Side-chain swaps in a minibinder against a 3-keto-disaccharide hydrolase domain-containing protein

A tryptophan flanked by glycines was the most distinctive residue of the site on the target, a 3-keto-disaccharide hydrolase domain-containing protein from Planctomycetia. The site also included an alanine-rich helix and several acidic loops. A helical minibinder of 94 residues was varied against it, with each variant made from and compared with the parent sequence, meaning the best design up to that point. All structures and all gains or losses in binding were computed, and none was checked by experiment.

The target sequence, which may be one domain of the protein, was: MQRLHRTLTRGRTNPLARTRFVALVAAAVVATAATAQQATAVQADAEVKKPATQNTTTDKNAPENDAADKSTKTPWITLAGHWKACQFGGEGDVVIKDGVIKMEHGDPLTGVVWTGPFDGDSANGDGQDSKNAKPLPRDNYELRWECRRDSGYDFLCAFTFPVADQYVSLVMGGWGGGITGISSIDGRDASDNETTMFKNYEDKKWYSARVRVETTKITVWVDGTELFSQPRKDHEFDIRFEMDPCTPMGIANFECDSQIRNIQLRRLHRSEIAAAQ

The starting binder sequence was: SREERDRELLIGLILSFADFIERVERGELSREDLGMSEEEFDEYKDIHADIFEALLAGERVSDELLERAREFLRRFPRARRLQAALKFAIRVNQ

A model of the two together, with the target as the first chain:
């Protein structure tokens, strides 16, 4: 058995462990081709341009920064100056410099949390930052950032953010690097809910992410491609216990070194809120 | 459909795990960070292969294999790839 499979190694170097997985990879490649043929046939059969899946970062999202449309735009603000390292008990080093947050792997996690106020906080706030900072929204907003994994093999980014009085984390590259999704929906984490998907993140490559939190749904894009749009009605949103230090808004990594930059937020305009109703 | 999503996720898990094994074998990742000996890492790979082979064949993952995966995870709780494969196998078996 193993001797017969050695000659079919596709860039693998360890012959014993790889022989069995050469067969599995080949089967998965065949299954991918069959799925692509089915998807092509369905697209040709119901042909439209598939405009809902063409929302790239450089697509319709660029007009949000266009001053020509004053009625539907609110300005993006850069979230800077109020990020502080989370205390997980074994966190790696955090260096914030020139608008870049570098997070070295820790045990268990490394992360940062936003220390400024949020809507609904008291005017006097408990932190010194709340007196001089505009509160951030808990609903009806967009959030965007760029992130990269420098090394390692688990999530390069788990971005925790509010959903009204609840929270979720967008996990990018979890469960050993292959899973993207929201933790958690109805008690099910990013590996086991309707948002669960495969997404490969190459080391040392920047990815852009955007989240829109509307009263009716949560929509996520990566590199301008919509990954999902999760309805909020009849769902409970929560976070994994390990992410508590990242509330109300924070970013963590796990078993990797990663970088985050260009963290920006905007409140949705009243007309955008009305259209989502 | 659920079936289409589950198939895409299975394919992604297989490819992701194969890439992970290759990175460990090239020395880019360490099996010792998972707390596994070479023999335990071989068992880790075998459990995944057994699960993936059953699922690709459209077969139910046996209760014995599921329990083998659960027992392995009790010894190695940071083996998150096996956690994902196990959760997927349980869901598909329903």
């Amino acid at each position: 058995m193993q001797r017969l499979h050695r000659t079919l190694t596709r860039g693998r170097t360890n012959p014993l462990a790889r022989t069995r997985f050469v067969a599995l990879v080949a089967a998965a490649v065949v299954a991918t081709a069959a799925t692509a043929q089915q998807a092509t046939a369905v697209q040709a059969d119901a042909e439209v341009k598939k405009p809902a899946t063409q929302n790239t970062t450089t697509d319709k999202n660029a007009p949000e920064n266009d001053a020509a449309d004053k009625s539907t735009k609110t300005p993006w603000i850069t979230l800077a100056g109020h990020w502080k390292a989370c205390q997980f008990g074994g966190e790696g080093d955090v260096v914030i410099k020139d608008g870049v947050i570098k997070m070295e792997h820790g045990d268990p996690l490394t992360g940062v949390v936003w220390t400024g106020p949020f809507d609904g906080d008291s005017a006097n706030g408990d932190g010194q930052d709340s007196k001089n900072a505009k509160p951030l929204p808990r609903d009806n907003y967009e959030l965007r950032w760029e992130c990269r994994r420098d090394s390692g093999y688990d999530f390069l980014c788990a971005f925790t953010f509010p959903v009204a009085d609840q929270y979720v984390s967008l996990v990018m590259g979890g469960w050993g690097g292959g899973i993207t999704g929201i933790s958690s929906i109805d008690g099910r984490d990013a590996s086991d809910n309707e948002t669960t998907m495969f997404k490969n993140y190459e080391d040392k490559k920047w990815y852009s992410a955007r989240v829109r939190v509307e009263t009716t749904k949560i929509t996520v894009w990566v590199d301008g491609t919509e990954l999902f749009s999760q309805p909020r009605k009849d769902h409970e949103f929560d976070i994994r216990f390990e992410m508590d230090p990242c509330t109300p808004m924070g970013i963590a990594n796990f078993e990797c070194d990663s970088q985050i930059r260009n963290i920006q937020l905007r409140r949705l305009h009243r007309s955008e809120i009305a259209a989502a109703q | 459909s659920r079936e289409e999503r589950d198939r895409e996720l299975l394919i992604g898990l297989i490819l992701s795990f194969a890439d992970f094994i290759e990175r460990v074998e090239r020395g880019e990742l360490s099996r010792e960070d998972l707390g596994m000996s070479e023999e335990e890492f071989d068992e880790y790979k075998d459990i995944h292969a057994d699960i993936f082979e059953a699922l690709l064949a459209g077969e139910r993952v046996s209760d014995e294999l599921l329990e083998r995966a659960r027992e392995f995870l009790r010894r190695f709780p940071r083996a998150r790839r096996l956690q994902a494969a196990l959760k997927f196998a349980i869901r598909v078996n329903q």

In the starting model, the binder's first two helices held the target helix, with Ile11, Ile14, Leu15, Phe17 and Phe52 against target Phe21, Leu24 and neighbouring small residues. The binder's fourth helix lay against target Trp175 and offered basic side chains to target Asp189, Asp192 and Glu255.

The binder variant Ala18→Gln/Phe20→Tyr ranked lower than the starting design. Ala18 had only grazed target Val25, while Phe20 had rested against target Tyr153. Both swaps added polarity and size, which may have suited these nonpolar contacts poorly, but the variant could not be placed reliably on the target. The parent sequence was kept.

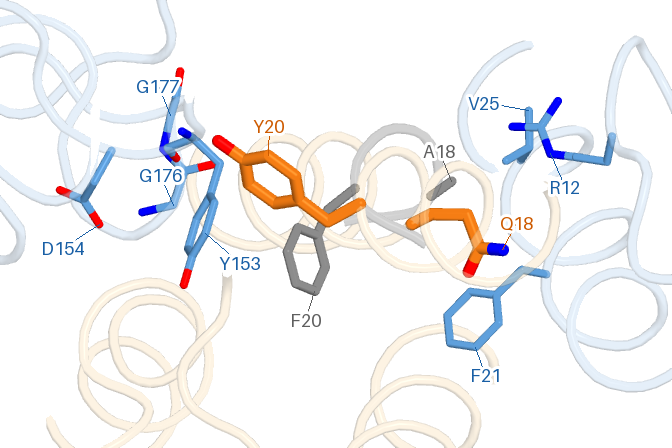
Ala18→Gln/Phe20→Tyr is laid onto the earlier design's pose near target Phe21, Val25 and Tyr153, with old side chains gray, new ones orange and target residues blue. Throughout, dashed lines are the polar contacts of just the one model drawn; some don't hold up in repeat predictions, and the text doesn't count them.

Glu53→Trp was predicted to improve binding greatly. In the binder's second helix, Glu53 had formed a salt bridge with target Arg20 and touched target Leu24. The tryptophan instead hydrogen-bonded to the backbone of that arginine and lay across target Ala23, Leu24 and Ala27. Alanines leave a helix face open to a broad ring, and covering this nonpolar patch was probably worth more than the lost ion pair. Elsewhere, binder Leu13 gained contact with target Phe198 and binder Ser16 formed hydrogen bonds with target Asn200, while binder Leu9 left target Thr196. This variant became the parent sequence.

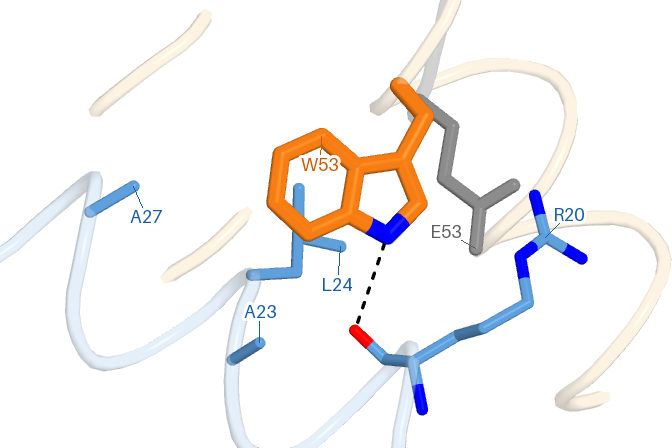
Glu53→Trp is shown with target Arg20, Ala23, Leu24 and Ala27.

Predicted affinity fell sharply with Ala18→Glu/Ile21→Arg. Both original residues, in the binder's first helix, had touched the ring of target Phe21. In the variant the binder shifted, Glu18 met target Ala26, and Arg21 found no lasting partner. Binder Ile11 and Ile14 also lost contacts along the target helix. Two charges probably made a poor cover for an aromatic ring, although their separate effects were unknown. Neither was retained.

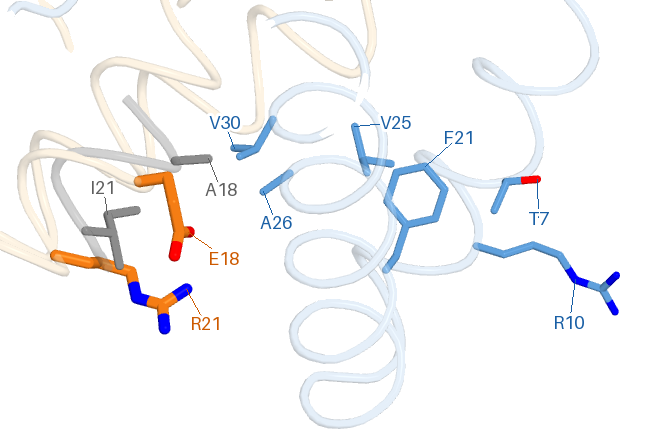
Ala18→Glu/Ile21→Arg is shown with target Phe21, Val25 and Ala26.

The Leu9→Asp/Asp19→Arg variant was expected to be a much weaker binder and was discarded. In the parent sequence, Leu9 lay against target Phe198 and Asp19 hydrogen-bonded to target Asn200. No dependable arrangement emerged for the variant. A short carboxylate would be a poor replacement for leucine beside a phenyl ring, and a long cation might not reproduce the bond to the asparagine, so either swap could have been responsible.

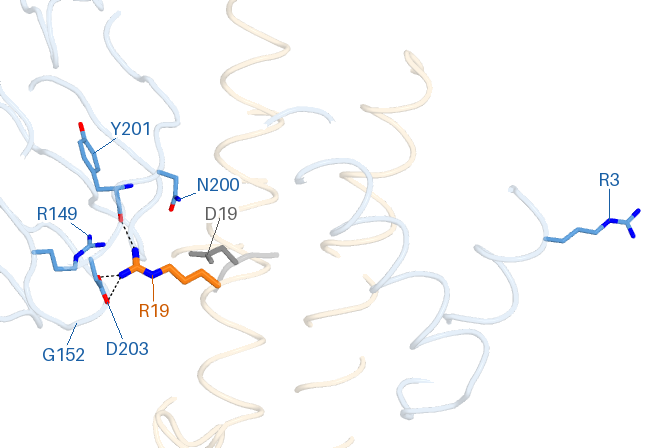
Asp19→Arg is shown with target Arg149, Asn200 and Asp203.

Leu9→Ile/Ile14→Tyr ranked far lower, leaving the parent sequence unchanged. Binder residue 9 moved from target Phe198 to Met197. Ile14 had fitted against target Leu24 and Ala28, whereas the tyrosine made no consistent contact. The binder shifted, gaining some contacts but losing those of its Ile11 and Leu15 with target Ala31 and Ala28, respectively. The tyrosine may have been too large for the space between the helices, though the altered branching at position 9 could also have mattered.

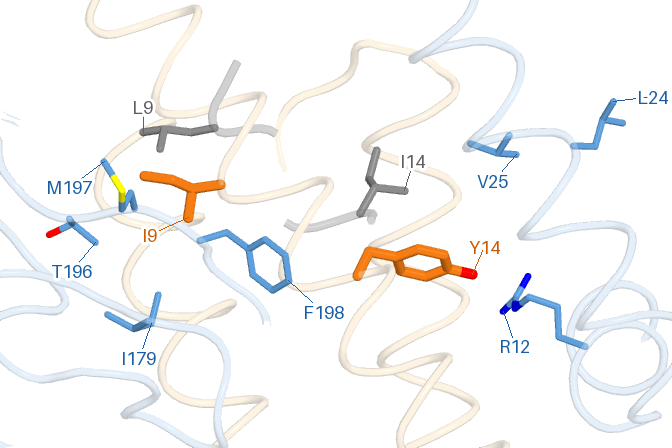
Leu9→Ile/Ile14→Tyr is shown with target Leu24, Val25, Met197 and Phe198.

Arg5→Phe/Ile14→Leu was predicted to impair binding severely and was not carried forward. Near the start of the binder's first helix, Arg5 had hydrogen-bonded to the backbone of target Glu194 and Thr196, something a phenylalanine side chain cannot do. Leucine preserved the nonpolar character of position 14 but changed the shape presented to target Leu24 and Ala28. Because the modelled complex was too uncertain to interpret, the loss could not be assigned to one swap.

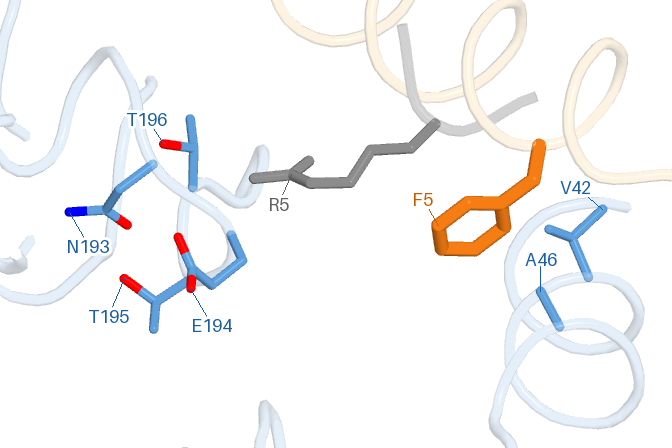
Arg5→Phe is shown with the target loop from Asn193 to Thr196.

With Leu9→Gln/Asp19→His, predicted affinity again dropped steeply. His19 kept a hydrogen bond to target Asn200 and also pressed against it, but Gln9 touched target Asp192 instead of Phe198, and the binder sat differently on the target. Keeping a bond to the asparagine was therefore not sufficient. Loss of nonpolar contact at position 9 was a plausible cause, though not an isolated one, and the parent sequence stood.

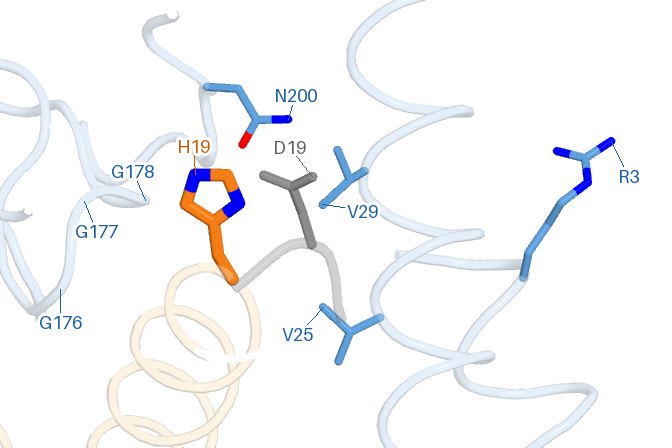
Asp19→His is shown with target Gly176, Gly177, Gly178 and Asn200.

The variant Ser16→Glu/Arg23→Met ranked well below the parent sequence and was set aside. Binder Ser16 had nestled against target Phe198 and hydrogen-bonded to target Asn200, a close approach that a larger, charged glutamate might not allow. Binder Arg23 had formed a salt bridge with target Asp203 while lying near the like charge of target Arg149, and methionine would remove both the attraction and the repulsion. The variant had no well-defined placement from which to judge these effects.

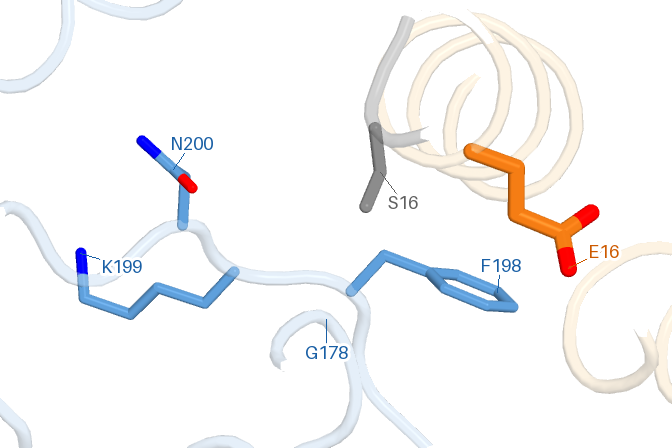
Ser16→Glu is shown with target Gly178, Phe198, Lys199 and Asn200.

A much weaker binder was also expected from Phe17→Leu/Leu56→Asn. Binder Phe17 had contacted target Phe21, and Leu56, in the binder's second helix, had contacted target Leu24. The pair of swaps removed an aromatic ring and put a polar amide in place of a hydrocarbon side chain, probably thinning the nonpolar cover of the target helix. The new contacts could not be determined with confidence, and both swaps were dropped.

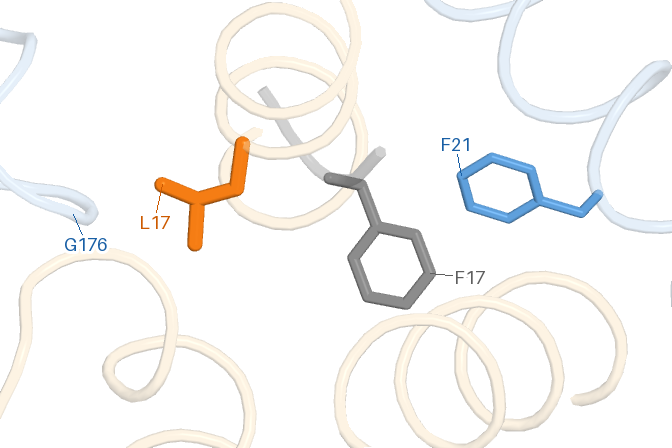
Phe17→Leu is shown with target Phe21 and Gly176.

Arg81→Glu, on its own, was predicted to weaken binding greatly. From the binder's fourth helix, Arg81 had lain against target Gly176 and hydrogen-bonded to both its backbone and target Asn200. Glutamate still touched the glycine but made neither bond. The binder shifted, its Leu9 moved from target Phe198 to Thr196, and its Ser16 lost the bonds to target Asn200. Glycine-rich loops expose their backbone, and the result suggested that this one needed a long hydrogen-bond donor, which a carboxylate could not supply. Arg81 was retained.

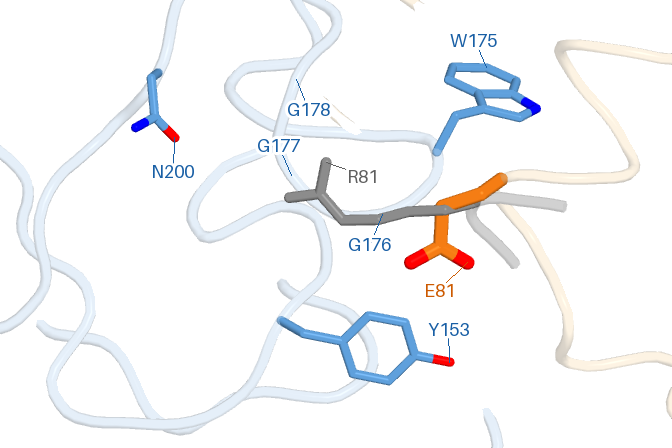
Arg81→Glu is shown with target Trp175, Gly176 and Asn200.

Leu9→Val/Glu22→Asp ranked far lower and was rejected. Each swap shortened a side chain in the binder's first helix while preserving its chemical class. Glu22 had only brushed target Arg3 and Thr7, whereas Leu9 had rested on target Phe198. Valine may have been too short to reach the ring, and both new residues favor helices less than those they replaced. Without a trustworthy model of the complex, these explanations remained tentative.

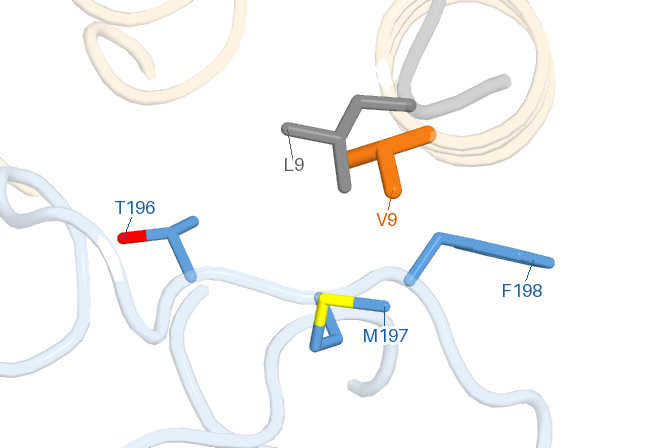
Leu9→Val is shown with target Thr196, Met197 and Phe198.

Predicted affinity rose with Leu9→Met/Glu32→Ser. Methionine kept the contact with target Phe198 and added one with target Thr196, while position 32, in a binder loop, had no persistent target contact before or after. Binder Arg91 gained packing against target Asp192, although binder Arg23 lost its salt bridge to target Asp203 and binder Leu29 left target Tyr153. A long, flexible, nonpolar side chain may have suited this surface better than the shorter or polar residues tried at position 9, but every one of those swaps, like this one, had a companion. Both swaps entered the parent sequence.

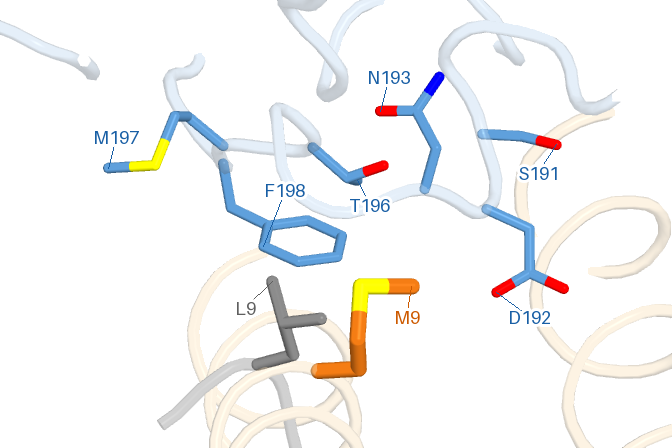
Leu9→Met is shown with target Asp192, Thr196 and Phe198.

Met9→Asn/Arg81→Glu was expected to bind far more weakly than this new parent sequence, which was kept. Binder Met9 had spanned target Thr196 and Phe198, and binder Arg81 had bonded to target Trp175, Gly176 and Asn200. The variant gave no credible bound arrangement. Since the glutamate swap had already ranked far lower alone, the result said little about asparagine at position 9.

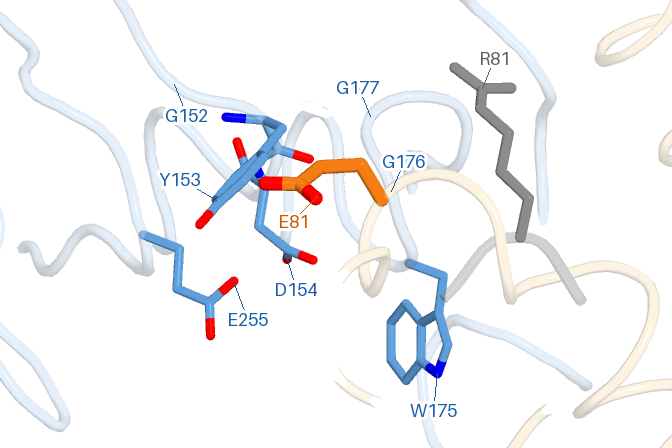
Arg81→Glu is laid onto the earlier design's pose near target Asp154, Trp175 and Gly176.

Arg60→Pro/Ala85→Leu ranked higher and became the parent sequence. Neither position, one in a binder loop and the other in the fourth helix, held a regular contact with the target before or after, and binder Leu56 lost its contact with target Leu24. The contacts therefore did not explain the gain. Proline might have stiffened the loop, or leucine might have improved packing within the binder.

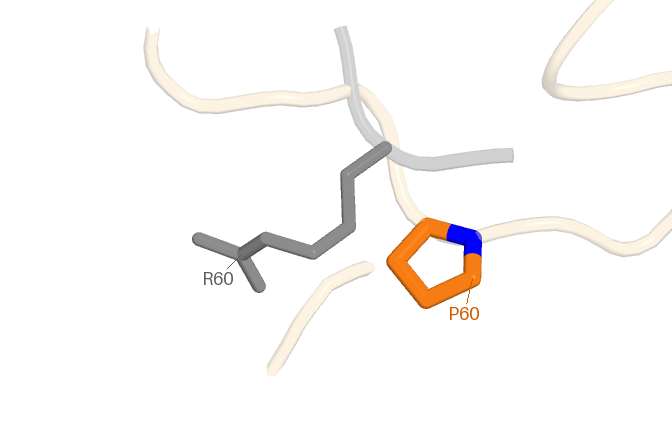
Arg60→Pro is shown with no target residue close enough to be drawn.

Glu38→Ser/Arg80→Ser was predicted to impair binding markedly and was not adopted. Binder Arg80 had lain against target Trp175 and Phe254 and formed a salt bridge with target Glu255, and serine preserved only the tryptophan contact. In the binder's second helix, Ser38 gained a hydrogen bond to the backbone of target Gly11, where Glu38 had lacked a stable partner. Binder Met9 picked up further contacts, but binder Arg5 lost bonds to the target loop around Glu194. Losing an arginine able to serve both aromatic and acidic neighbours was the likelier cause, though it was not tested alone.

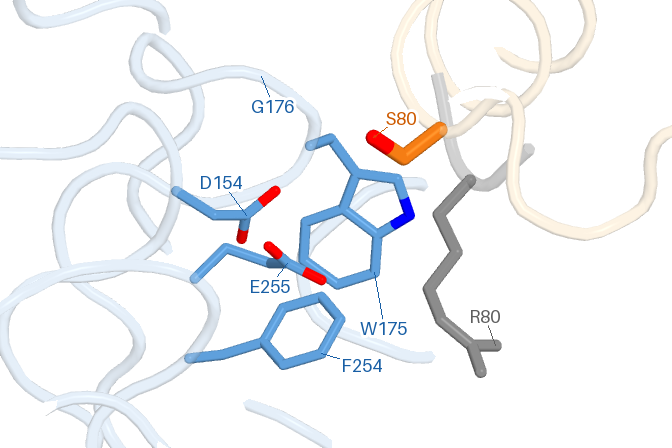
Arg80→Ser is shown with target Trp175, Phe254 and Glu255.

The best design overall carried Leu9→Met/Glu32→Ser/Glu53→Trp/Arg60→Pro/Ala85→Leu. It ranked far higher than the starting design, and its interface was modelled with confidence.

Its sequence was: SREERDREMLIGLILSFADFIERVERGELSRSDLGMSEEEFDEYKDIHADIFWALLAGEPVSDELLERAREFLRRFPRARRLQALLKFAIRVNQ

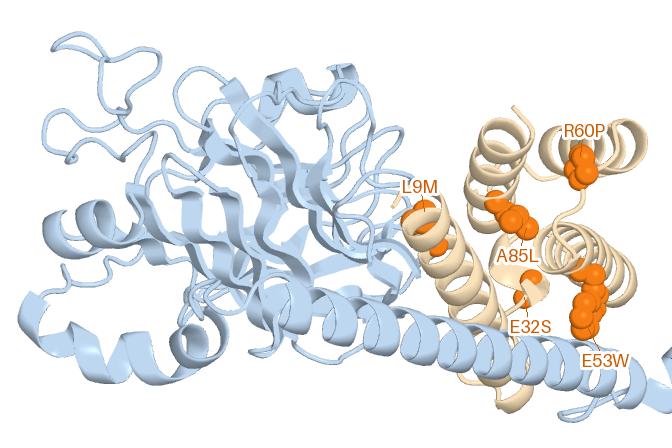
The whole final complex is shown with the target pale blue, the binder pale orange and the side chains that differ from the start as orange spheres.

Taken together, the predictions favored nonpolar cover for the target helix: tryptophan at binder position 53 over target Ala23, Leu24 and Ala27, isoleucine at 14 against target Leu24 and Ala28, and phenylalanine at 17 against target Phe21. Around target Phe198 and Asn200, they favored methionine at binder position 9, a small serine at 16 and aspartate at 19. The target loops were best served by long, basic hydrogen-bond donors, with binder Arg81 at Gly176, Arg80 among Trp175, Phe254 and Glu255, and Arg5 along the backbone near Glu194. Only the preferences at positions 53 and 81 rested on single swaps, and the others were inferred from pairs. The features to avoid, on these predictions, were an acid at binder position 81, charges facing target Phe21, short or polar residues at 9, added bulk at 14 or 16, and removal of the arginines at 5 and 80.